# Side-chain substitutions at the interface of a CzrA minibinder

A tyrosine in the first helix of CzrA, an HTH-type transcriptional repressor from the PVC group, lay amid the site covered by a 68-residue minibinder. In the starting design, helices 1 and 2 of the binder both met this ring, and helix 2 also reached a later helical segment of the target.

Target sequence: MDLVRIYECLCDRTRLRILALLGGGPLCVCEIQEVLGEPQVKVSKHLAYLKSRGLVQARREGNWMHYGLPARPTPELRANLACLQDCVSEDPVFKRDARKLAAVRGCACAPAVRSGAKRSHR

Starting binder sequence: QSLAIRFKKFFEKPEDREIRKPMLVRYFTKVIEKTKSEDLFKEYVEVLRAVLTEKEHRRAVRRLRKAL

Folding the sequences together gives this model.
Amino acid sequence: MDLVRIYECLCDRTRLRILALLGGGPLCVCEIQEVLGEPQVKVSKHLAYLKSRGLVQARREGNWMHYGLPARPTPELRANLACLQDCVSEDPVFKRDARKLAAVRGCACAPAVRSGAKRSHR
Amino acid sequence: QSLAIRFKKFFEKPEDREIRKPMLVRYFTKVIEKTKSEDLFKEYVEVLRAVLTEKEHRRAVRRLRKAL
């Protein structure tokens, strides 16, 4: 994957936030919209842009479309996605987004079935 | 058109560039570490000059040189 194409995708604040949010696993459009505070049409446009350039993948999960990072990224994409996570871990905007995502998931609006999200006692 | 010219536009927005700067340095370091390419090192030094402050550039070039 061409580095210039990757950076074209990174040159939008909304797309950076989407990519960082997806680092924790696939999300549906409504979860992304709720965290970002953006209209669904705008979020969907950014997701389509990212998908067309290979930075995200769409998967149907029951009756809902979920977006996630590629399962098998090219070495260039893998390295850049890892760099993004490292570089935003302490950023106030991205930390706020992570808190808002936790709140959205706490409302049980997402499907109950998430791998590794199973409640254990303890 | 040089890679430096193509990359300048990616760093025009202040807030976003403070995320993209360390991302670019980390990625360039990985490429140099793997390839040991002096030609890529020279190219990456010029790309970073176009998008970093002078202090940031000196620090980044030290990292890239160690990877070479």

All structures, and all gains, losses and unchanged outcomes, were computed rather than measured. Each step was compared with the reference, the best design up to that point.

## The target-facing side of helix 2

Following R20V, the binder was predicted to bind more strongly, and this variant became the reference. The arginine had rested against target Y7, L10 and C11, whereas the valine met Y7, C11 and L16. A compact nonpolar group may have suited this largely hydrophobic patch. The contacts did not fully explain the gain, however, since binder P22 left target C87 and binder D16 approached the like-charged target D12.

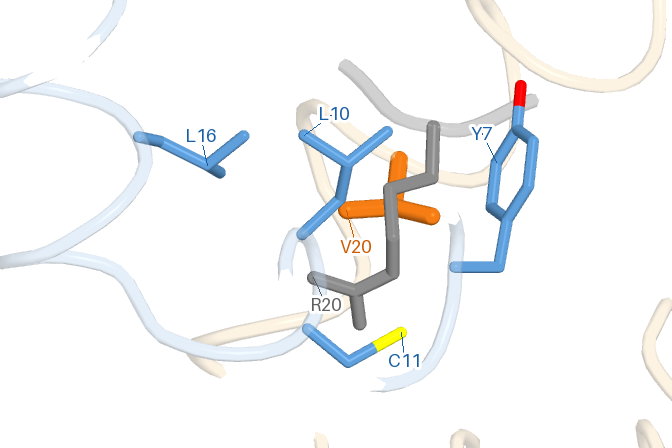
R20V beside target Y7, L10, C11 and L16, with the old side chain in gray, the new one in orange and target residues in blue. Here and below, any dashes link polar atoms that lie close in one sampled model; a bond that most other predictions lack is treated as absent in the text.

Introducing Y27T brought a large decline in predicted binding. The tyrosine had spanned target L3, A79 and N80, and with threonine the binder could not be placed reliably. The short side chain probably could not bridge these two target helices.

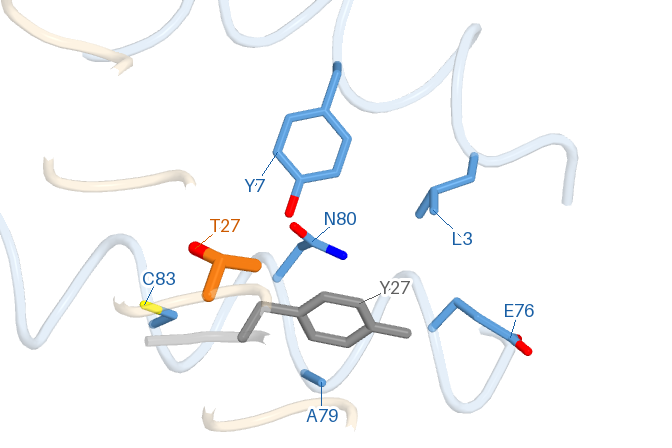
Y27T with target L3, A79, N80 and their neighbors.

For the M23V variant, computed affinity fell far below that of the reference. Methionine had lain against target L84 and C87, which valine only grazed, and binder I19 lost contact with target V88 and F94. This suggested that position 23 needed a long side chain to reach the hydrophobic surface.

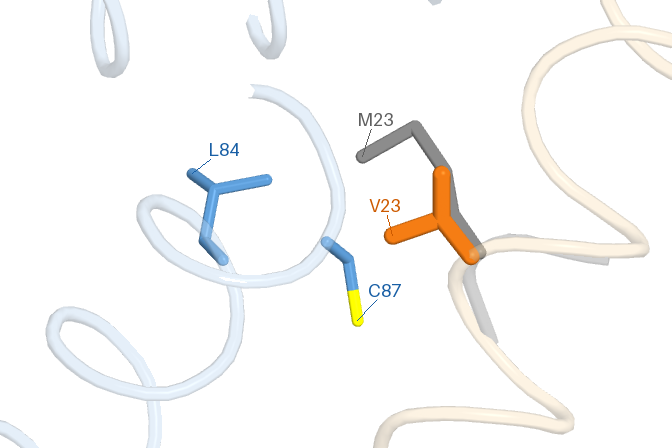
M23V near target L84 and C87, with the old binder laid onto the new pose.

## Helix 1 and the flanks of helix 2

The F10V variant was modelled as a better binder than the reference and replaced it. Valine kept the phenylalanine's contacts with target Y7, E8 and C11 but gave up V4. Binder F11 gained contact with target Y7 and binder D16 with target R13, while binder F28 left target L3. The smaller residue may have let its neighbors settle closer.

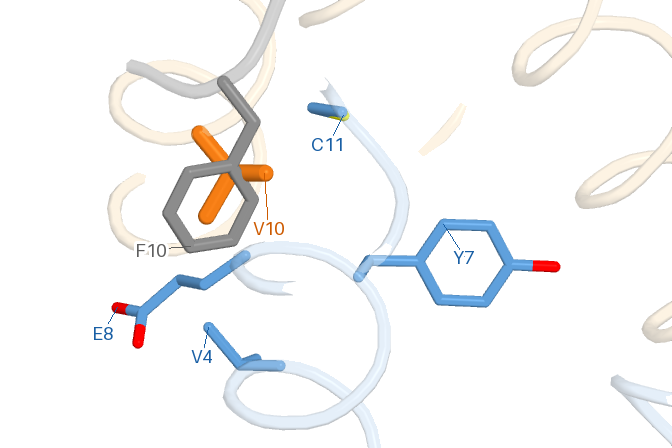
F10V with target V4, Y7, E8 and C11.

Following L3F/I19M/K30R, the binder was expected to bind much more weakly. Binder position 3 lost its marginal contact with target V4, while M19 met target L16 and F94 as isoleucine had. Binder K30 had leaned on target C83, but arginine only skimmed A79, A82 and C83. Binder R26 also lost its salt bridge to target D86, and binder D16 its hold on target R13. No single substitution could be blamed.

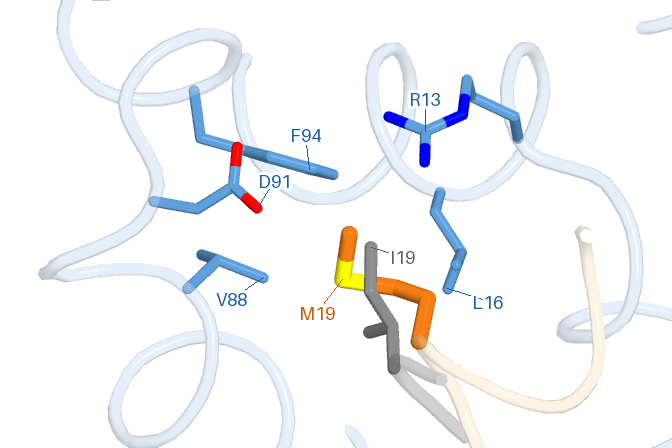
I19M among target L16, V88, F94 and nearby residues.

Introducing F11R produced a steep decline in computed binding. The phenylalanine had covered target Y7 and C11, whereas arginine merely brushed C11. Replacing an aromatic partner of Y7 with a charged group probably removed useful nonpolar contact, and the return of binder F28 to target L3 did not compensate.

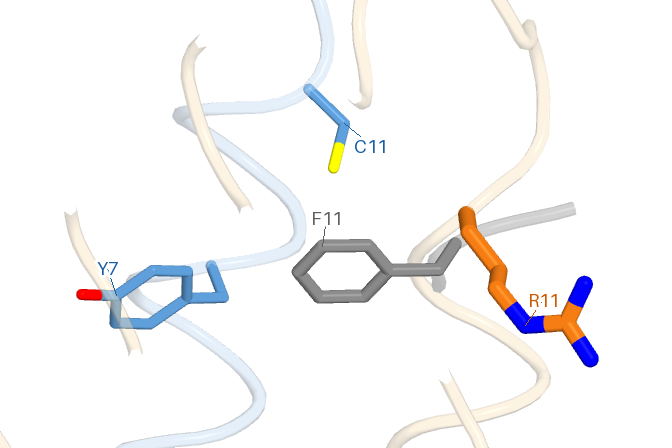
F11R beside target Y7 and C11.

For the I19D variant, predicted affinity fell sharply, and no dependable bound arrangement emerged. Isoleucine had sat against target L16 and F94. A carboxylate is costly to withdraw from water, and these hydrophobic residues presumably offered nothing in return.

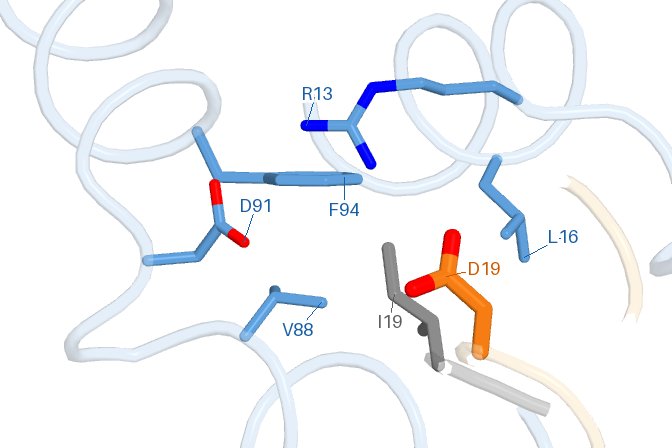
I19D laid onto the earlier design's pose, near target L16, V88 and F94.

## The connecting loop and helix 2

The D16S/V20R/K66A variant was predicted to be a better binder than the reference and was carried forward. Binder D16 had touched target C11, D12 and R13 and hydrogen-bonded to the backbone of the latter two, with its charge close to that of D12. Serine instead bonded to the backbone of target L10. The restored binder R20 met target Y7, L10 and C11, without valine's contact to L16, and position 66 had no persistent contact before or after.

Elsewhere, binder K13 took over from V10 and F11 at target C11, binder E18 formed a salt bridge with target R13, and binder M23 reached target Y7. Relief of charge repulsion was a plausible cause of the gain, but the substitutions were not separated, so this step did not show that arginine was preferable to valine.

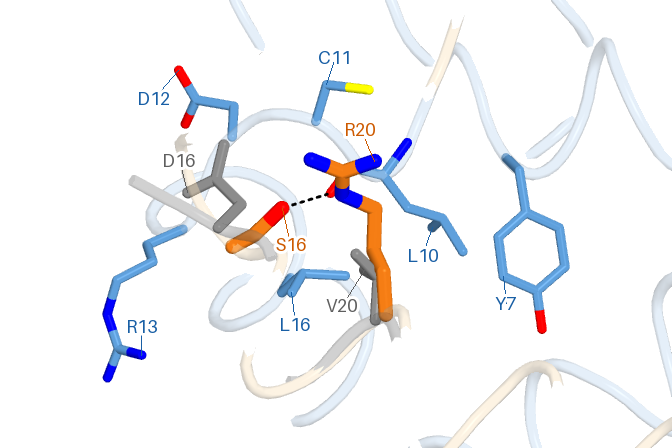
D16S and V20R with target Y7, L10, C11, D12, R13 and L16.

Following L24M, the modelled binder bound about as strongly as before, and leucine was retained. Both residues touched target Y7 and made a backbone hydrogen bond to it, an interaction that need not depend on the side chain. Binder R20 lost its contact with Y7 at no evident cost.

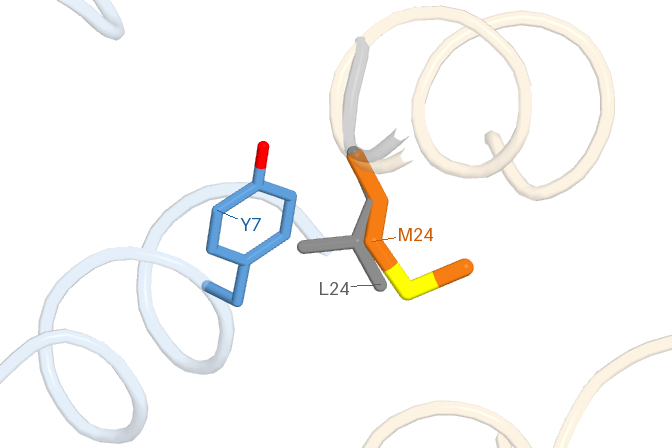
L24M beside target Y7.

Introducing S16W/M23A/R26M led to a large predicted decline, with no reliable placement on the target. In the reference, binder S16 had bonded to the target L10 backbone, M23 had nestled among target Y7, L10, L84 and C87, and R26 had paired with target D86. Crowding in the loop, lost hydrophobic contact and the missing charge could each have contributed.

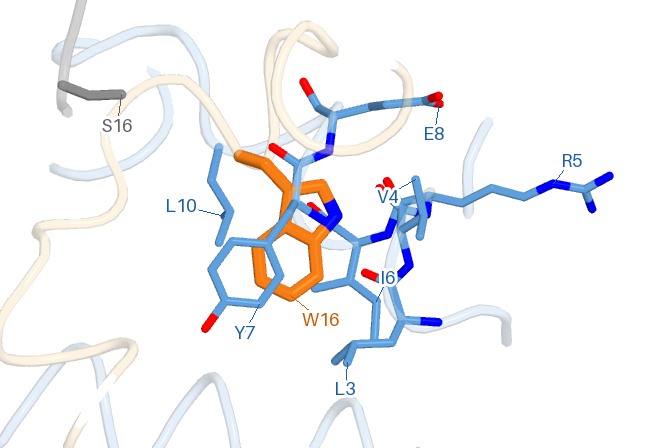
S16W laid onto the earlier design's pose, with target L3 through E8 and L10.

For the F7A/E18S/R26K variant, expected affinity dropped far below the reference, and the binding geometry became uncertain. Binder F7 had covered target L3, V4 and Y7, while E18 and R26 had formed salt bridges with target R13 and D86, respectively. Because lysine preserved the positive charge, loss of the ring or the acid seemed the likelier cause.

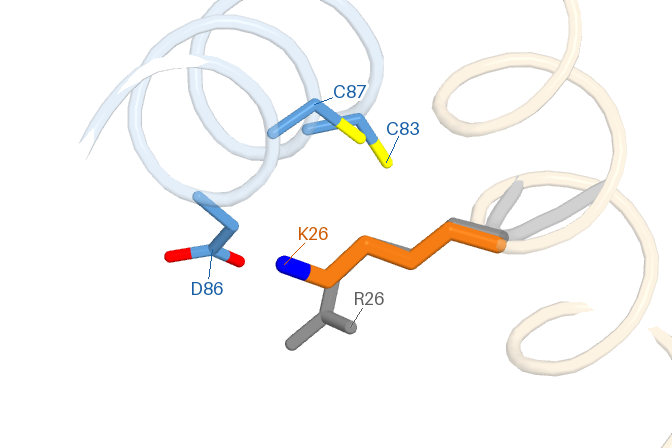
R26K laid onto the earlier design's pose, near target C83, D86 and C87.

## Contacts along the target's first helix and the rim

The R6Q/F7M/S16A variant was computed to be about as good a binder as the reference and was not adopted. Glutamine stayed against target V4 without the arginine's salt bridge to D2, and methionine kept the ring's contacts with target L3, V4 and Y7. Alanine lacked the serine's hydrogen bond and only lightly touched target L10, R13 and L16. Neither polar interaction appeared essential in this combination.

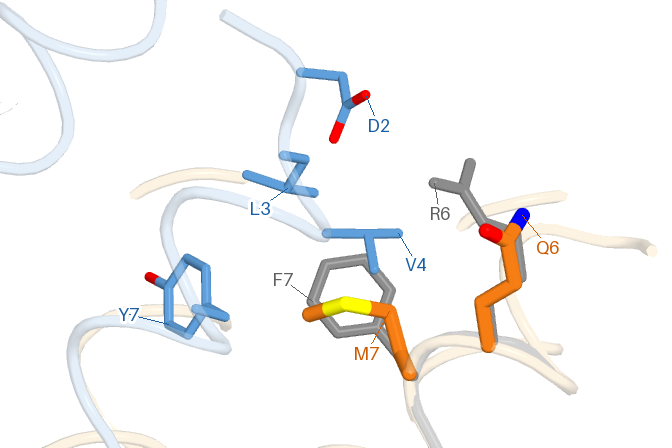
F7M and R6Q with target D2, L3, V4 and Y7.

Following K13L/S16A/Y27W, predicted binding was much weaker, and no trustworthy complex was obtained. Binder K13 had touched target C11, S16 had bonded to target L10, and Y27 had fitted against target L3, A79 and N80. S16A had been tolerated in the preceding combination, which pointed tentatively to the bulkier tryptophan or the loop leucine.

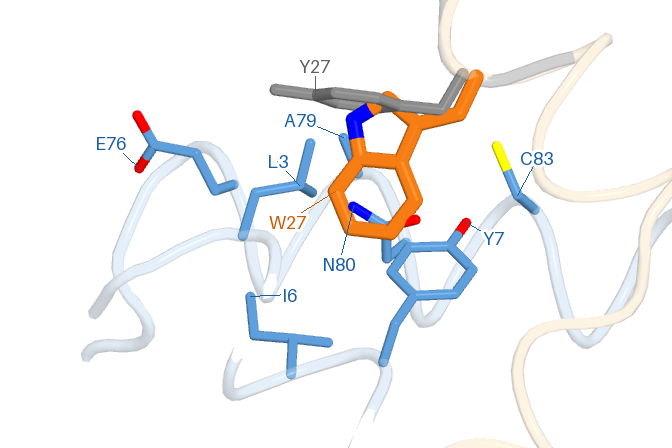
Y27W laid onto the earlier design's pose, among target L3, A79, N80 and their neighbors.

Introducing F7M alone gave no appreciable shift in modelled binding, so phenylalanine stayed. Methionine held target V4 and Y7, though no longer L3. A sizeable nonpolar side chain apparently sufficed here without being aromatic.

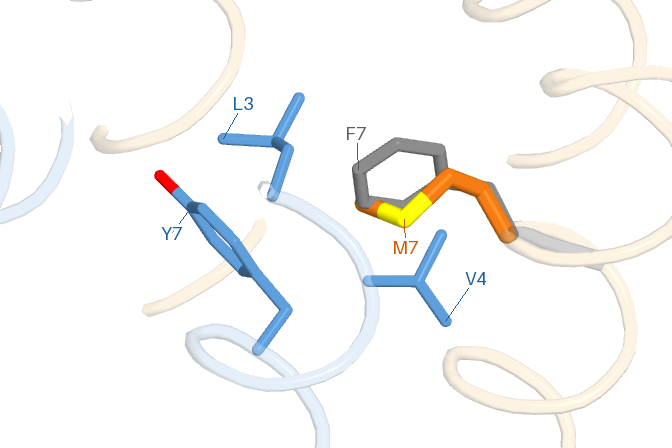
F7M with target L3, V4 and Y7.

For the R6M/V10M/M23I variant, computed affinity fell steeply, and the binder had no well-defined position. Binder R6 had engaged target D2 and V4, V10 had met target Y7 and E8, and M23 had reached target Y7, L10, L84 and C87. Isoleucine is β-branched like valine, so the result echoed M23V, although the other substitutions may have contributed.

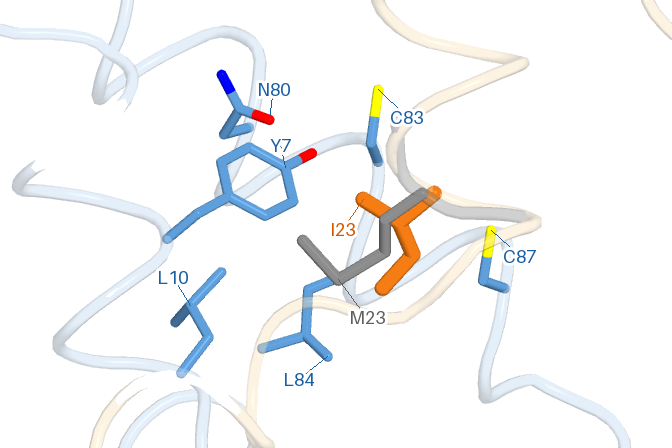
M23I laid onto the earlier design's pose, near target Y7, L10, L84 and C87.

The R6Q/E15D/R26K variant was predicted to bind about as well as the reference, which was kept. Glutamine again retained target V4 and lost the bridge to D2. Aspartate, like glutamate, bonded to the target R13 backbone and stayed near the like-charged D12, and it also rested against R13. Lysine touched target C83, D86 and C87 without the arginine's salt bridge, while binder S16 gained contact with target R13 and L16. The lost bridges were perhaps minor, or offset by the new contacts.

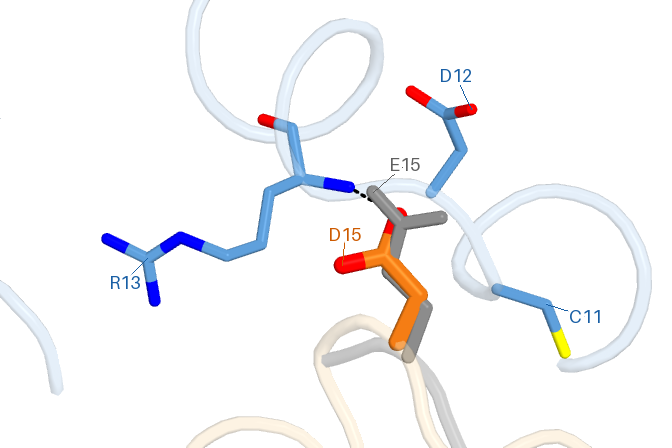
E15D beside target C11, D12 and R13.

## The interface as a whole

The best design came from the D16S/V20R/K66A step. It differed from the start by F10V/D16S/K66A, was predicted to bind far better, and had a confidently modelled interface.

Final binder sequence: QSLAIRFKKVFEKPESREIRKPMLVRYFTKVIEKTKSEDLFKEYVEVLRAVLTEKEHRRAVRRLRAAL

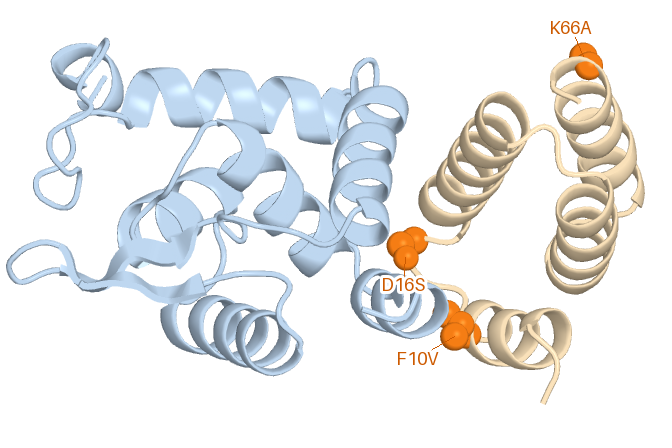
The final complex, with the target in pale blue, the binder in pale orange and the side chains that differ from the start as orange spheres.

The predictions favored a hydrophobic binder face built around target Y7. It was carried by an aromatic F11 against that tyrosine, a nonpolar I19 against target L16 and F94, a long, unbranched M23 reaching target L84 and C87, and Y27 spanning target L3, A79 and N80. Valine was preferred to phenylalanine at binder position 10, and positions 7 and 24 accepted methionine. Valine outperformed arginine at position 20 when tested alone, although the best design carried arginine.

At the rim, evidence from combined substitutions favored a small, uncharged residue at binder position 16, near target D12, and allowed polar replacements at 6, 15 and 26. The changes predicted to be worth avoiding were a charged residue in place of binder F11 or I19, and a short side chain in place of M23 or Y27.